The starting design is a 76-residue minibinder that lays two helices against large ribosomal subunit protein bL9 from Bacillota, on a surface made of strands and the neighbouring helices and loops.

Target sequence: MKVVLLQDVKGKGKKDEIVSVSDGYARNYLFPRKLAAEADAKILNDIKNKEAAKARRIELEKQAARETAEKLQSLLVKITIQSGADGKLYGSVGTKDIAEALAAQHGVEIDKRKIVLDSPIKAYGTYTVDVKLYPEISGKLNVLVCG

Starting design: HHLSKKQRKRRRRIKKVLRKIMQILIKELQKVQRMIKRTRRRGGGSRRGKRRIRALQRIQRRLIHRLEKLQDLIQQ

Backbone model:
Amino acid sequence: MKVVLLQDVKGKGKKDEIVSVSDGYARNYLFPRKLAAEADAKILNDIKNKEAAKARRIELEKQAARETAEKLQSLLVKITIQSGADGKLYGSVGTKDIAEALAAQHGVEIDKRKIVLDSPIKAYGTYTVDVKLYPEISGKLNVLVCG
Amino acid sequence: HHLSKKQRKRRRRIKKVLRKIMQILIKELQKVQRMIKRTRRRGGGSRRGKRRIRALQRIQRRLIHRLEKLQDLIQQ
């Protein structure tokens, strides 16, 4: 009999996997313990629909990330900080500073851990930093550091 | 500020043009930043190198000022 596993079953498969087992093993062990359910046409169709819904949700999330990436490209985050006469900062600008300024100036909330900065910014200028918005989707954010 | 539908459409169109100009200025500023970095790496401590860096920094400040003005216009 074909069954869908409701959780990982050692030696048989993983959760949501469809496996063939003996009728006795299914009826006397798997079903009473809620480890599996019979895989009839309705259950197989429900799994297919669940997978299709998950795929659609992922595409919507990817599209939202692409839209955010496009929005970020049009923004400029300005960070005002003191420097010496040579334009080197007395401190530095990190991802926390960029995330806070982005939120304050443009209302865009981004986790500072998603902002890619190899080293703290230590001089005046314009910097384009990558922002990880979704797996395989990054935005570019323009940061102006000035006095 | 209660803007009409026509006024909001015109402002969006103007802002689109201003953002395009902003991207050009950002690219020009990044060129100047690369020139300063290169000059510092290749003898920026010499008298001639220091003079070149100061000239590039004057250009950088002018571009930053224009970029700040442009950002202010976009945010109106």

All structures and outcomes here are computed rather than measured, with each mutation's effect inferred from the predicted interface.

On the binder's first helix, R19, M22 and Q23 meet target S74, L76 and Q73, respectively. Further along, I26, L29, Q30 and Q33 gather around the target strand that carries T126 and T128, and R40 hydrogen-bonds to the backbone of target D86. On the second helix, Q57 bonds to that same backbone, I64 rests on target L144 and C146, E68 forms a salt bridge with target K78, and L67 and Q71 lie against target L76. Each variant is built on, and compared with, the best design so far, called the template.

The first variant, E68F, lowers predicted affinity. Phenylalanine cannot replace the glutamate's salt bridge with target K78, and the binder is no longer placed reliably. Loss of the charge pair is a plausible cause, although the ring's bulk may also contribute.

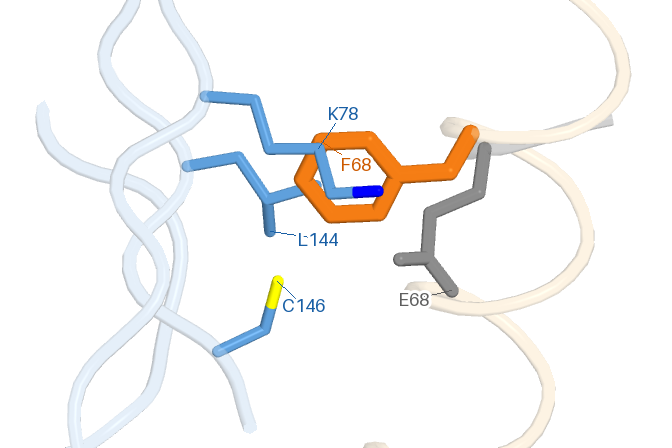
E68F laid onto the template's pose, with the old side chain in gray, the new one in orange and target K78, L144 and C146 in blue. In every panel, a dashed line is a polar contact in that particular model; the discussion ignores those that don't recur across predictions.

Q75M, near the end of the second helix, is expected to help. The glutamine only grazes target Q105 and H106, whereas methionine settles against H106. A flexible, nonpolar side chain suits the face of a histidine ring and probably extends the interface at this edge. The variant becomes the template.

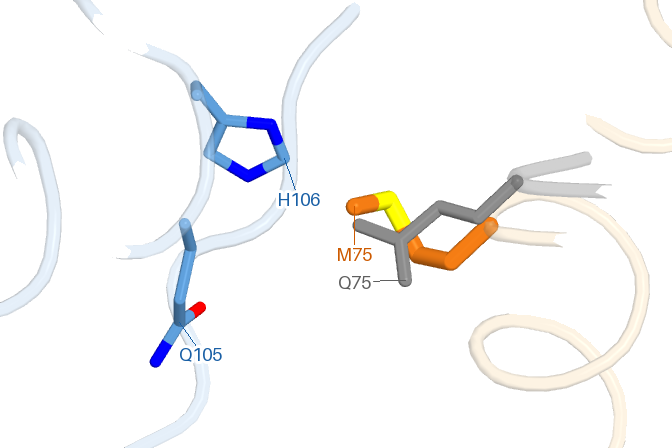
Q75M beside target Q105 and H106.

With L67Q, predicted affinity falls sharply. This second-helix leucine sits against target L76 and L144, and the glutamine variant has no dependable pose. An amide among these leucines would likely give up water without finding hydrogen-bond partners in return.

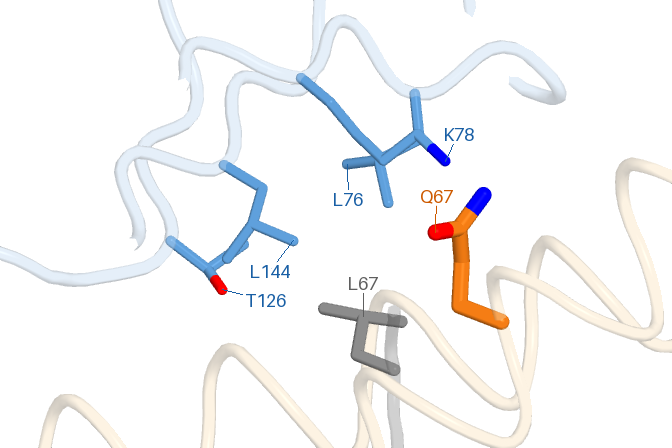
L67Q with target L76, K78, T126 and L144.

Q60F is also expected to hurt badly. In the template, Q60 reaches from the second helix to hydrogen-bond with the backbone of target Y124. Phenylalanine is bulkier and cannot make that bond, and either difference could explain why the binder's placement becomes uncertain.

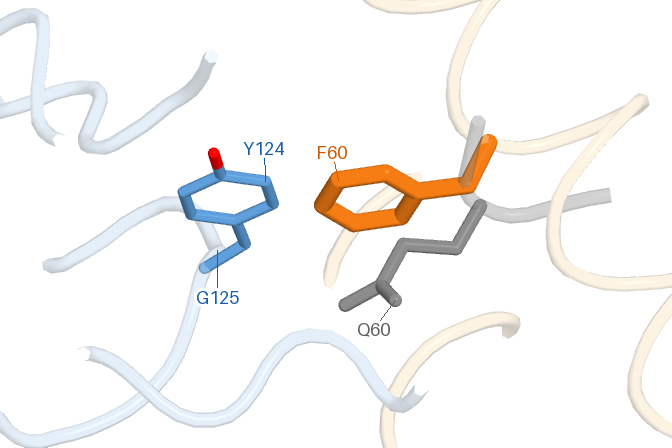
Q60F near target Y124 and G125.

On the first helix, Q33H brings a large drop in predicted affinity. The glutamine lies over target G125 and T126 and bonds to the T126 backbone, while the histidine variant finds no well-defined position. Histidine can form hydrogen bonds too, but its rigid ring may be unable to present them at the distance and angle this strand requires.

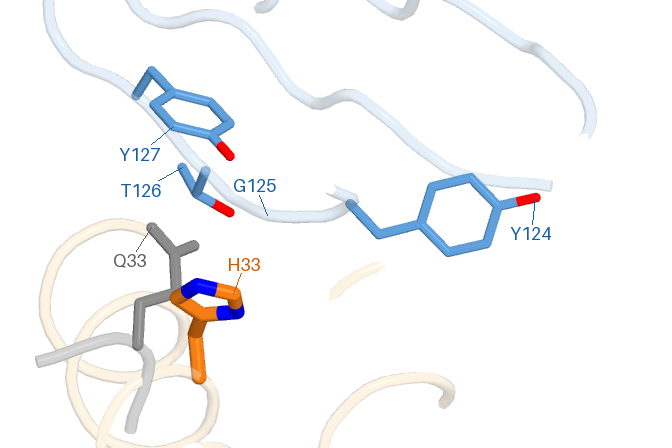
Q33H alongside target Y124, G125, T126 and Y127.

Predicted affinity rises with L67I. Isoleucine keeps the leucine's contact with target L76 but gives up L144, and the binder shifts. Binder Q33 gains a hydrogen bond to target T126, M22 meets target S74, and Q23 trades its backbone bond to target Q73 for packing against that residue. Binder I26 and L29 both come away from T126. The benefit may come from this reseating around a differently branched, still nonpolar side chain. L67I joins Q75M in the template.

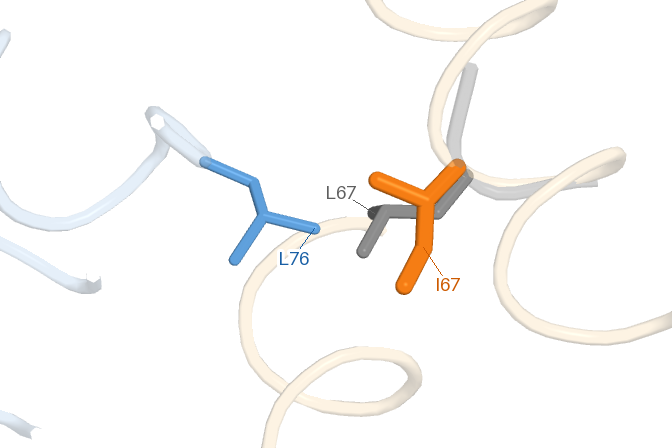
L67I next to target L76, with the old binder laid onto the new pose.

E68L is expected to hurt. Leucine fits against target K78, L144 and C146, but the salt bridge to K78 is gone, and binder R19 loses its contact with target S74. Together with E68F, this suggests that nonpolar surface at position 68 does not make up for the missing negative charge.

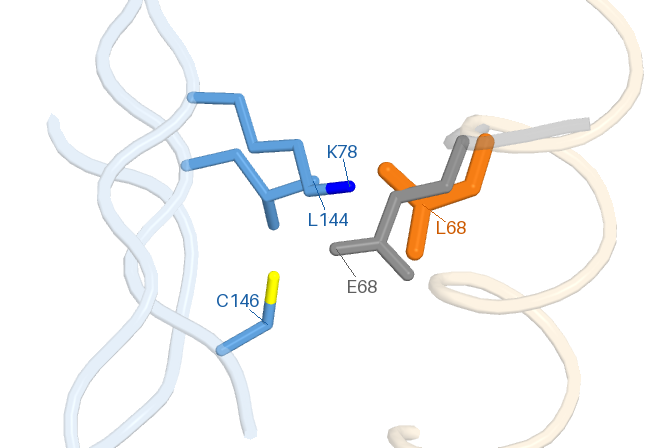
E68L with target K78, L144 and C146, the old binder superimposed on the new pose.

Q33Y sends predicted affinity steeply down. In the current template, the glutamine covers target G125 and T126 and bonds to both the backbone and the side chain of T126. Tyrosine retains only the contact with G125. Since histidine also fares poorly, the position appears to need a slender, flexible amide that can reach the strand's polar groups.

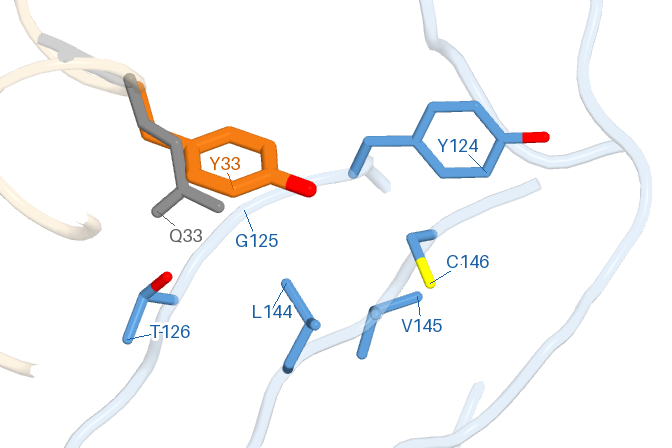
Q33Y among target Y124, G125, T126, L144, V145 and C146.

A large loss of predicted affinity follows I64E. The isoleucine, on the second helix, rests on target L144, and with glutamate there the complex cannot be modelled with confidence. Pressing a charge against a leucine is costly, and losing the isoleucine's hydrophobic contact probably adds to that cost.

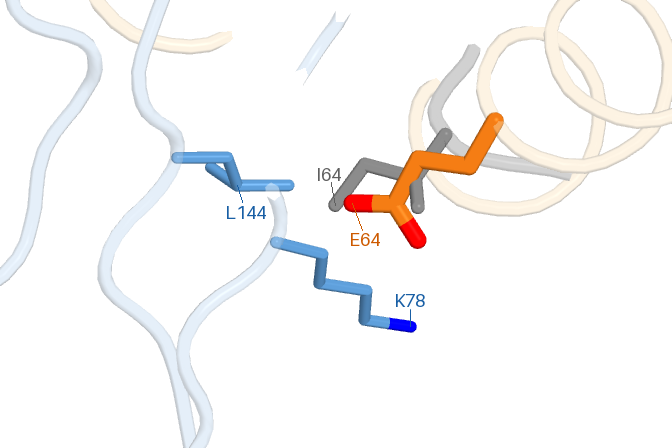
I64E near target K78 and L144.

Q23L is expected to hurt greatly. In the template, this first-helix glutamine leans on target Q73, and the leucine variant has no reliable placement. Leucine could in principle pack there as well, so that contact alone does not explain the size of the loss. The backbone hydrogen bond that Q23 makes in the starting design hints that its polar end matters.

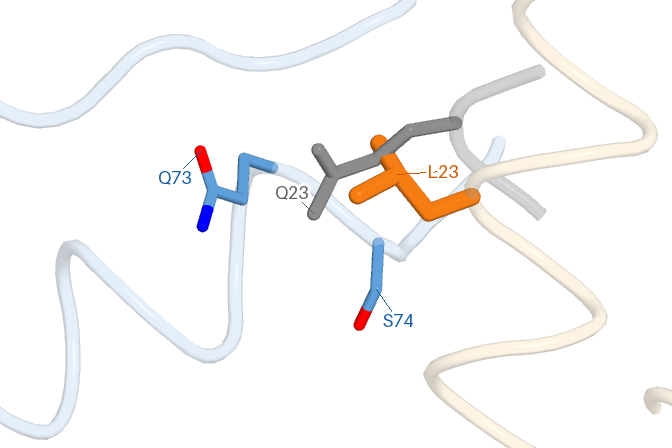
Q23L beside target Q73 and S74.

Q30V leaves predicted affinity about level. The first-helix glutamine lies against target T126 and bonds to T128, whereas valine only skims target T128 and N142. Elsewhere, binder Q23 gains hydrogen bonds to target E70 and a contact with S74, while binder R19 leaves S74, Q33 loses its bond to the target T126 side chain, and Q71 loses its bond to the target L76 backbone. These gains and losses may offset each other. The template keeps Q30.

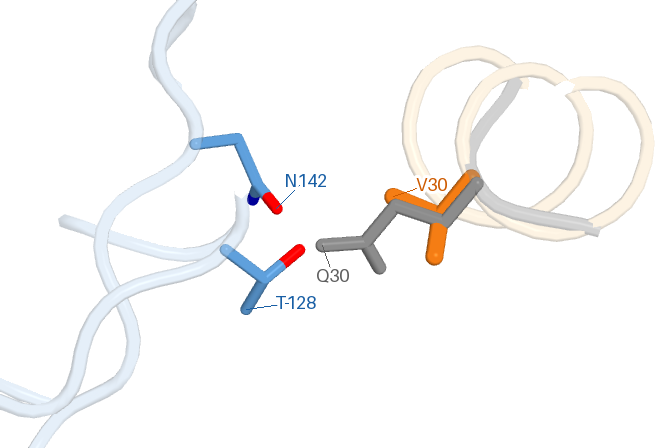
Q30V with target T128 and N142, the old binder laid onto the new pose.

Predicted affinity falls a long way with I26A. The isoleucine sits amid the first helix's contact face, against target N142. Cutting it back to a methyl group leaves the binding pose uncertain, presumably because alanine is too small to fill the space between the helix and the target's strands.

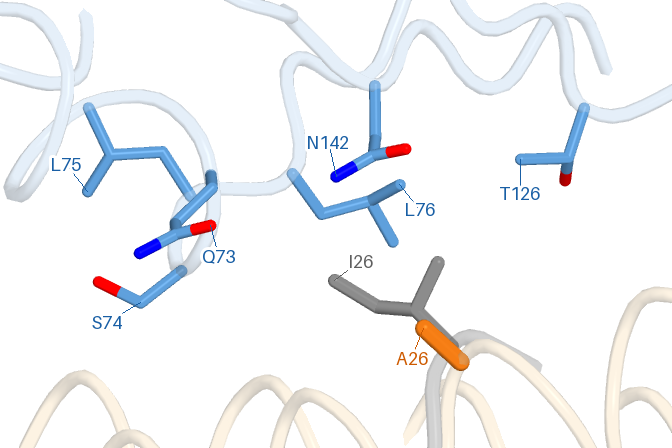
I26A laid onto the template's pose, with target Q73, S74, L75, L76, T126 and N142.

I64T is likewise expected to hurt severely. Threonine is branched like isoleucine, but it offers a smaller, partly polar surface where the template meets target L144, and no trustworthy pose emerges. With both a charged and a neutral polar replacement doing badly, position 64 seems to depend on hydrophobic bulk.

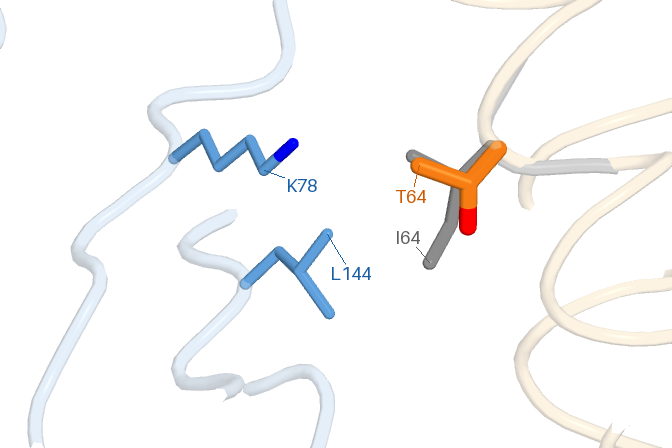
I64T superimposed on the template's pose, near target K78 and L144.

Q30N causes a steep fall in predicted affinity. Shorter by one methylene, asparagine bonds to target N142 in place of the glutamine's contacts with T126 and T128. Binder L29 comes to rest on T126, and binder Q33 loses its hydrogen bonds to both the backbone and the side chain of that residue. Because valine is tolerated at position 30, the missing T128 bond is unlikely to be the whole cause. The disturbance of Q33, whose backbone bond survives in Q30V, is a likelier one.

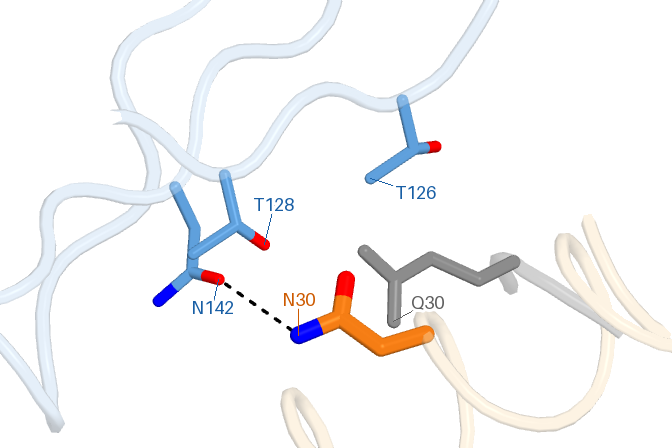
Q30N with target T126, T128 and N142.

Q60M is expected to do substantial harm. In this template's pose, the glutamine has no persistent partner on the target, and methionine finds none either. The only contact gained is between binder L29 and target L144, so the contacts do not explain the result.

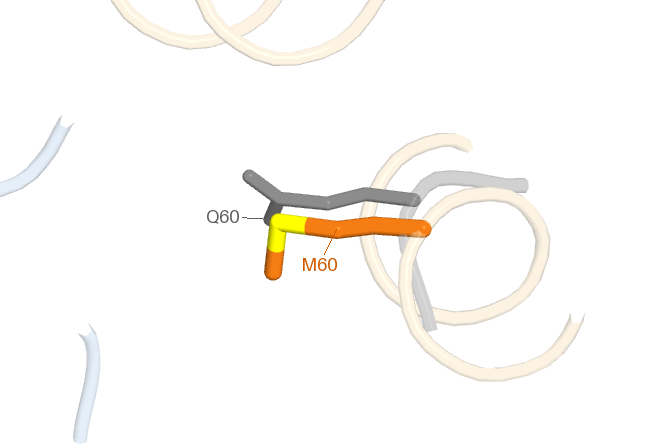
Q60M, with no target residue close enough to be drawn.

R40K makes little difference to predicted affinity. The arginine, far along the first helix, now only brushes target A85, D86 and G87, and lysine makes no lasting contact. The swap keeps the positive charge at what appears to be a peripheral position, and it is not carried forward.

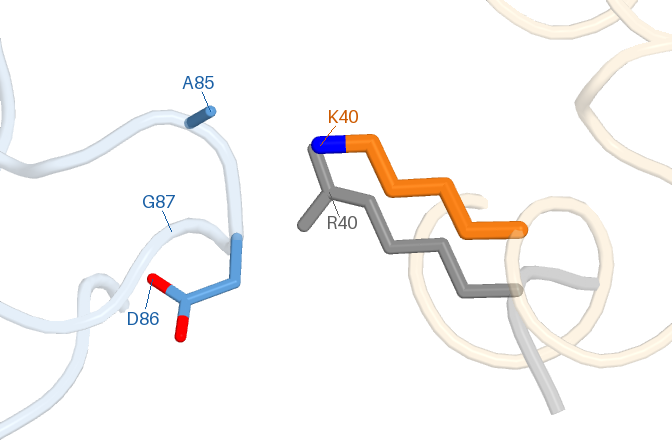
R40K near target A85, D86 and G87.

Predicted affinity also holds steady with R62K. Neither side chain engages the target from this second-helix position, so exchanging one basic residue for another has little to disturb. The template retains R62.

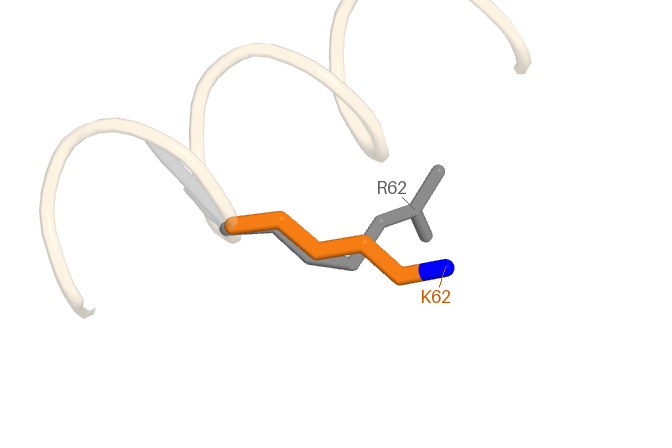
R62K, with no target residue within drawing range.

L29D is expected to help greatly. The first-helix leucine sits only loosely near target L76, T126 and L144, whereas aspartate hydrogen-bonds to both the backbone and the side chain of T126. The binder moves as well. Its M22 returns from target S74 to L76, Q23 exchanges packing on target Q73 for hydrogen bonds to the Q73 backbone and to N142, and Q30 no longer presses on T126. A short carboxylate is well suited to accepting bonds from a backbone NH and a threonine hydroxyl, and it probably fixes the helix against the strand more precisely than the loose leucine does. This variant becomes the template.

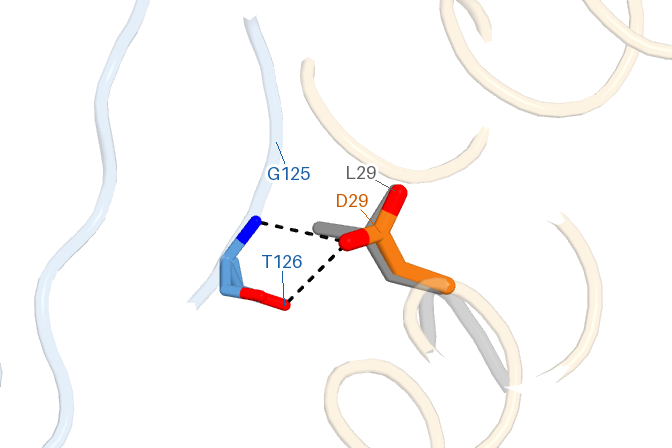
L29D beside target G125 and T126, with the old binder laid onto the new pose.

I67V is predicted to be roughly neutral. In the new pose, the isoleucine rests on target T126, and the smaller valine makes only glancing contact with target L76, T126 and L144. A branched nonpolar residue seems sufficient in this setting even when it is one carbon smaller. The template keeps I67.

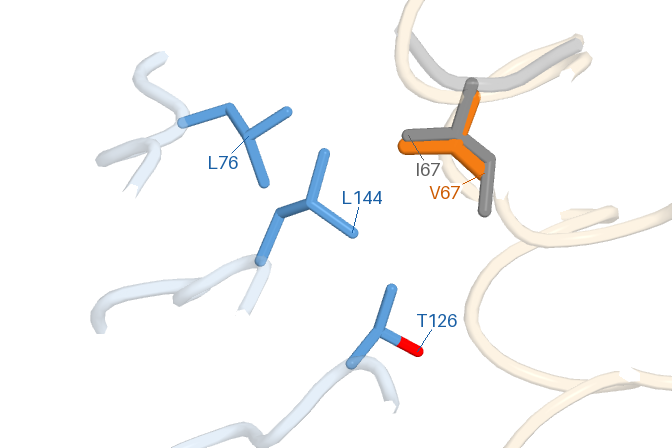
I67V with target L76, T126 and L144.

The best design overall is L29D+L67I+Q75M, which has a confidently modelled interface and is predicted to bind far better than the starting design.

Final design: HHLSKKQRKRRRRIKKVLRKIMQILIKEDQKVQRMIKRTRRRGGGSRRGKRRIRALQRIQRRLIHRIEKLQDLIMQ

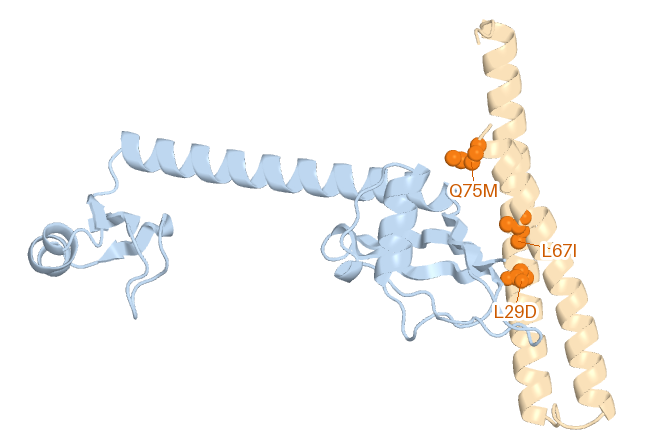
The whole final complex, with the target in pale blue, the binder in pale orange and the side chains changed by L29D+L67I+Q75M as orange spheres.

The predictions favor a binder that meets the target strand around T126 with polar side chains of the appropriate reach. In the final design, binder D29, Q30 and Q33 all hydrogen-bond to the T126 backbone, with D29 also engaging its side chain and Q30 reaching target T128. Aspartate is strongly preferred to leucine at position 29, and glutamine to either ring tried at position 33. Position 30 accepts glutamine or valine but not asparagine. Glutamine is also favored at binder positions 23 and 60, which in the final design bond to the backbones of target Q73 and Y124, respectively, although the contacts account for those preferences only in part.

Around this polar centre, the predictions favor nonpolar packing: binder I26 against target T126 and N142, I64 against target Y124, G125 and L144, isoleucine or valine at binder position 67, and M75 against target H106. Glutamate at binder position 68 complements target K78, while positions 40 and 62 take lysine about as well as arginine. The changes to avoid are polar residues at 64 or 67, truncation of 26 to alanine, nonpolar replacements at 23, 60 or 68, aromatic rings at 33, and a shortened amide at 30.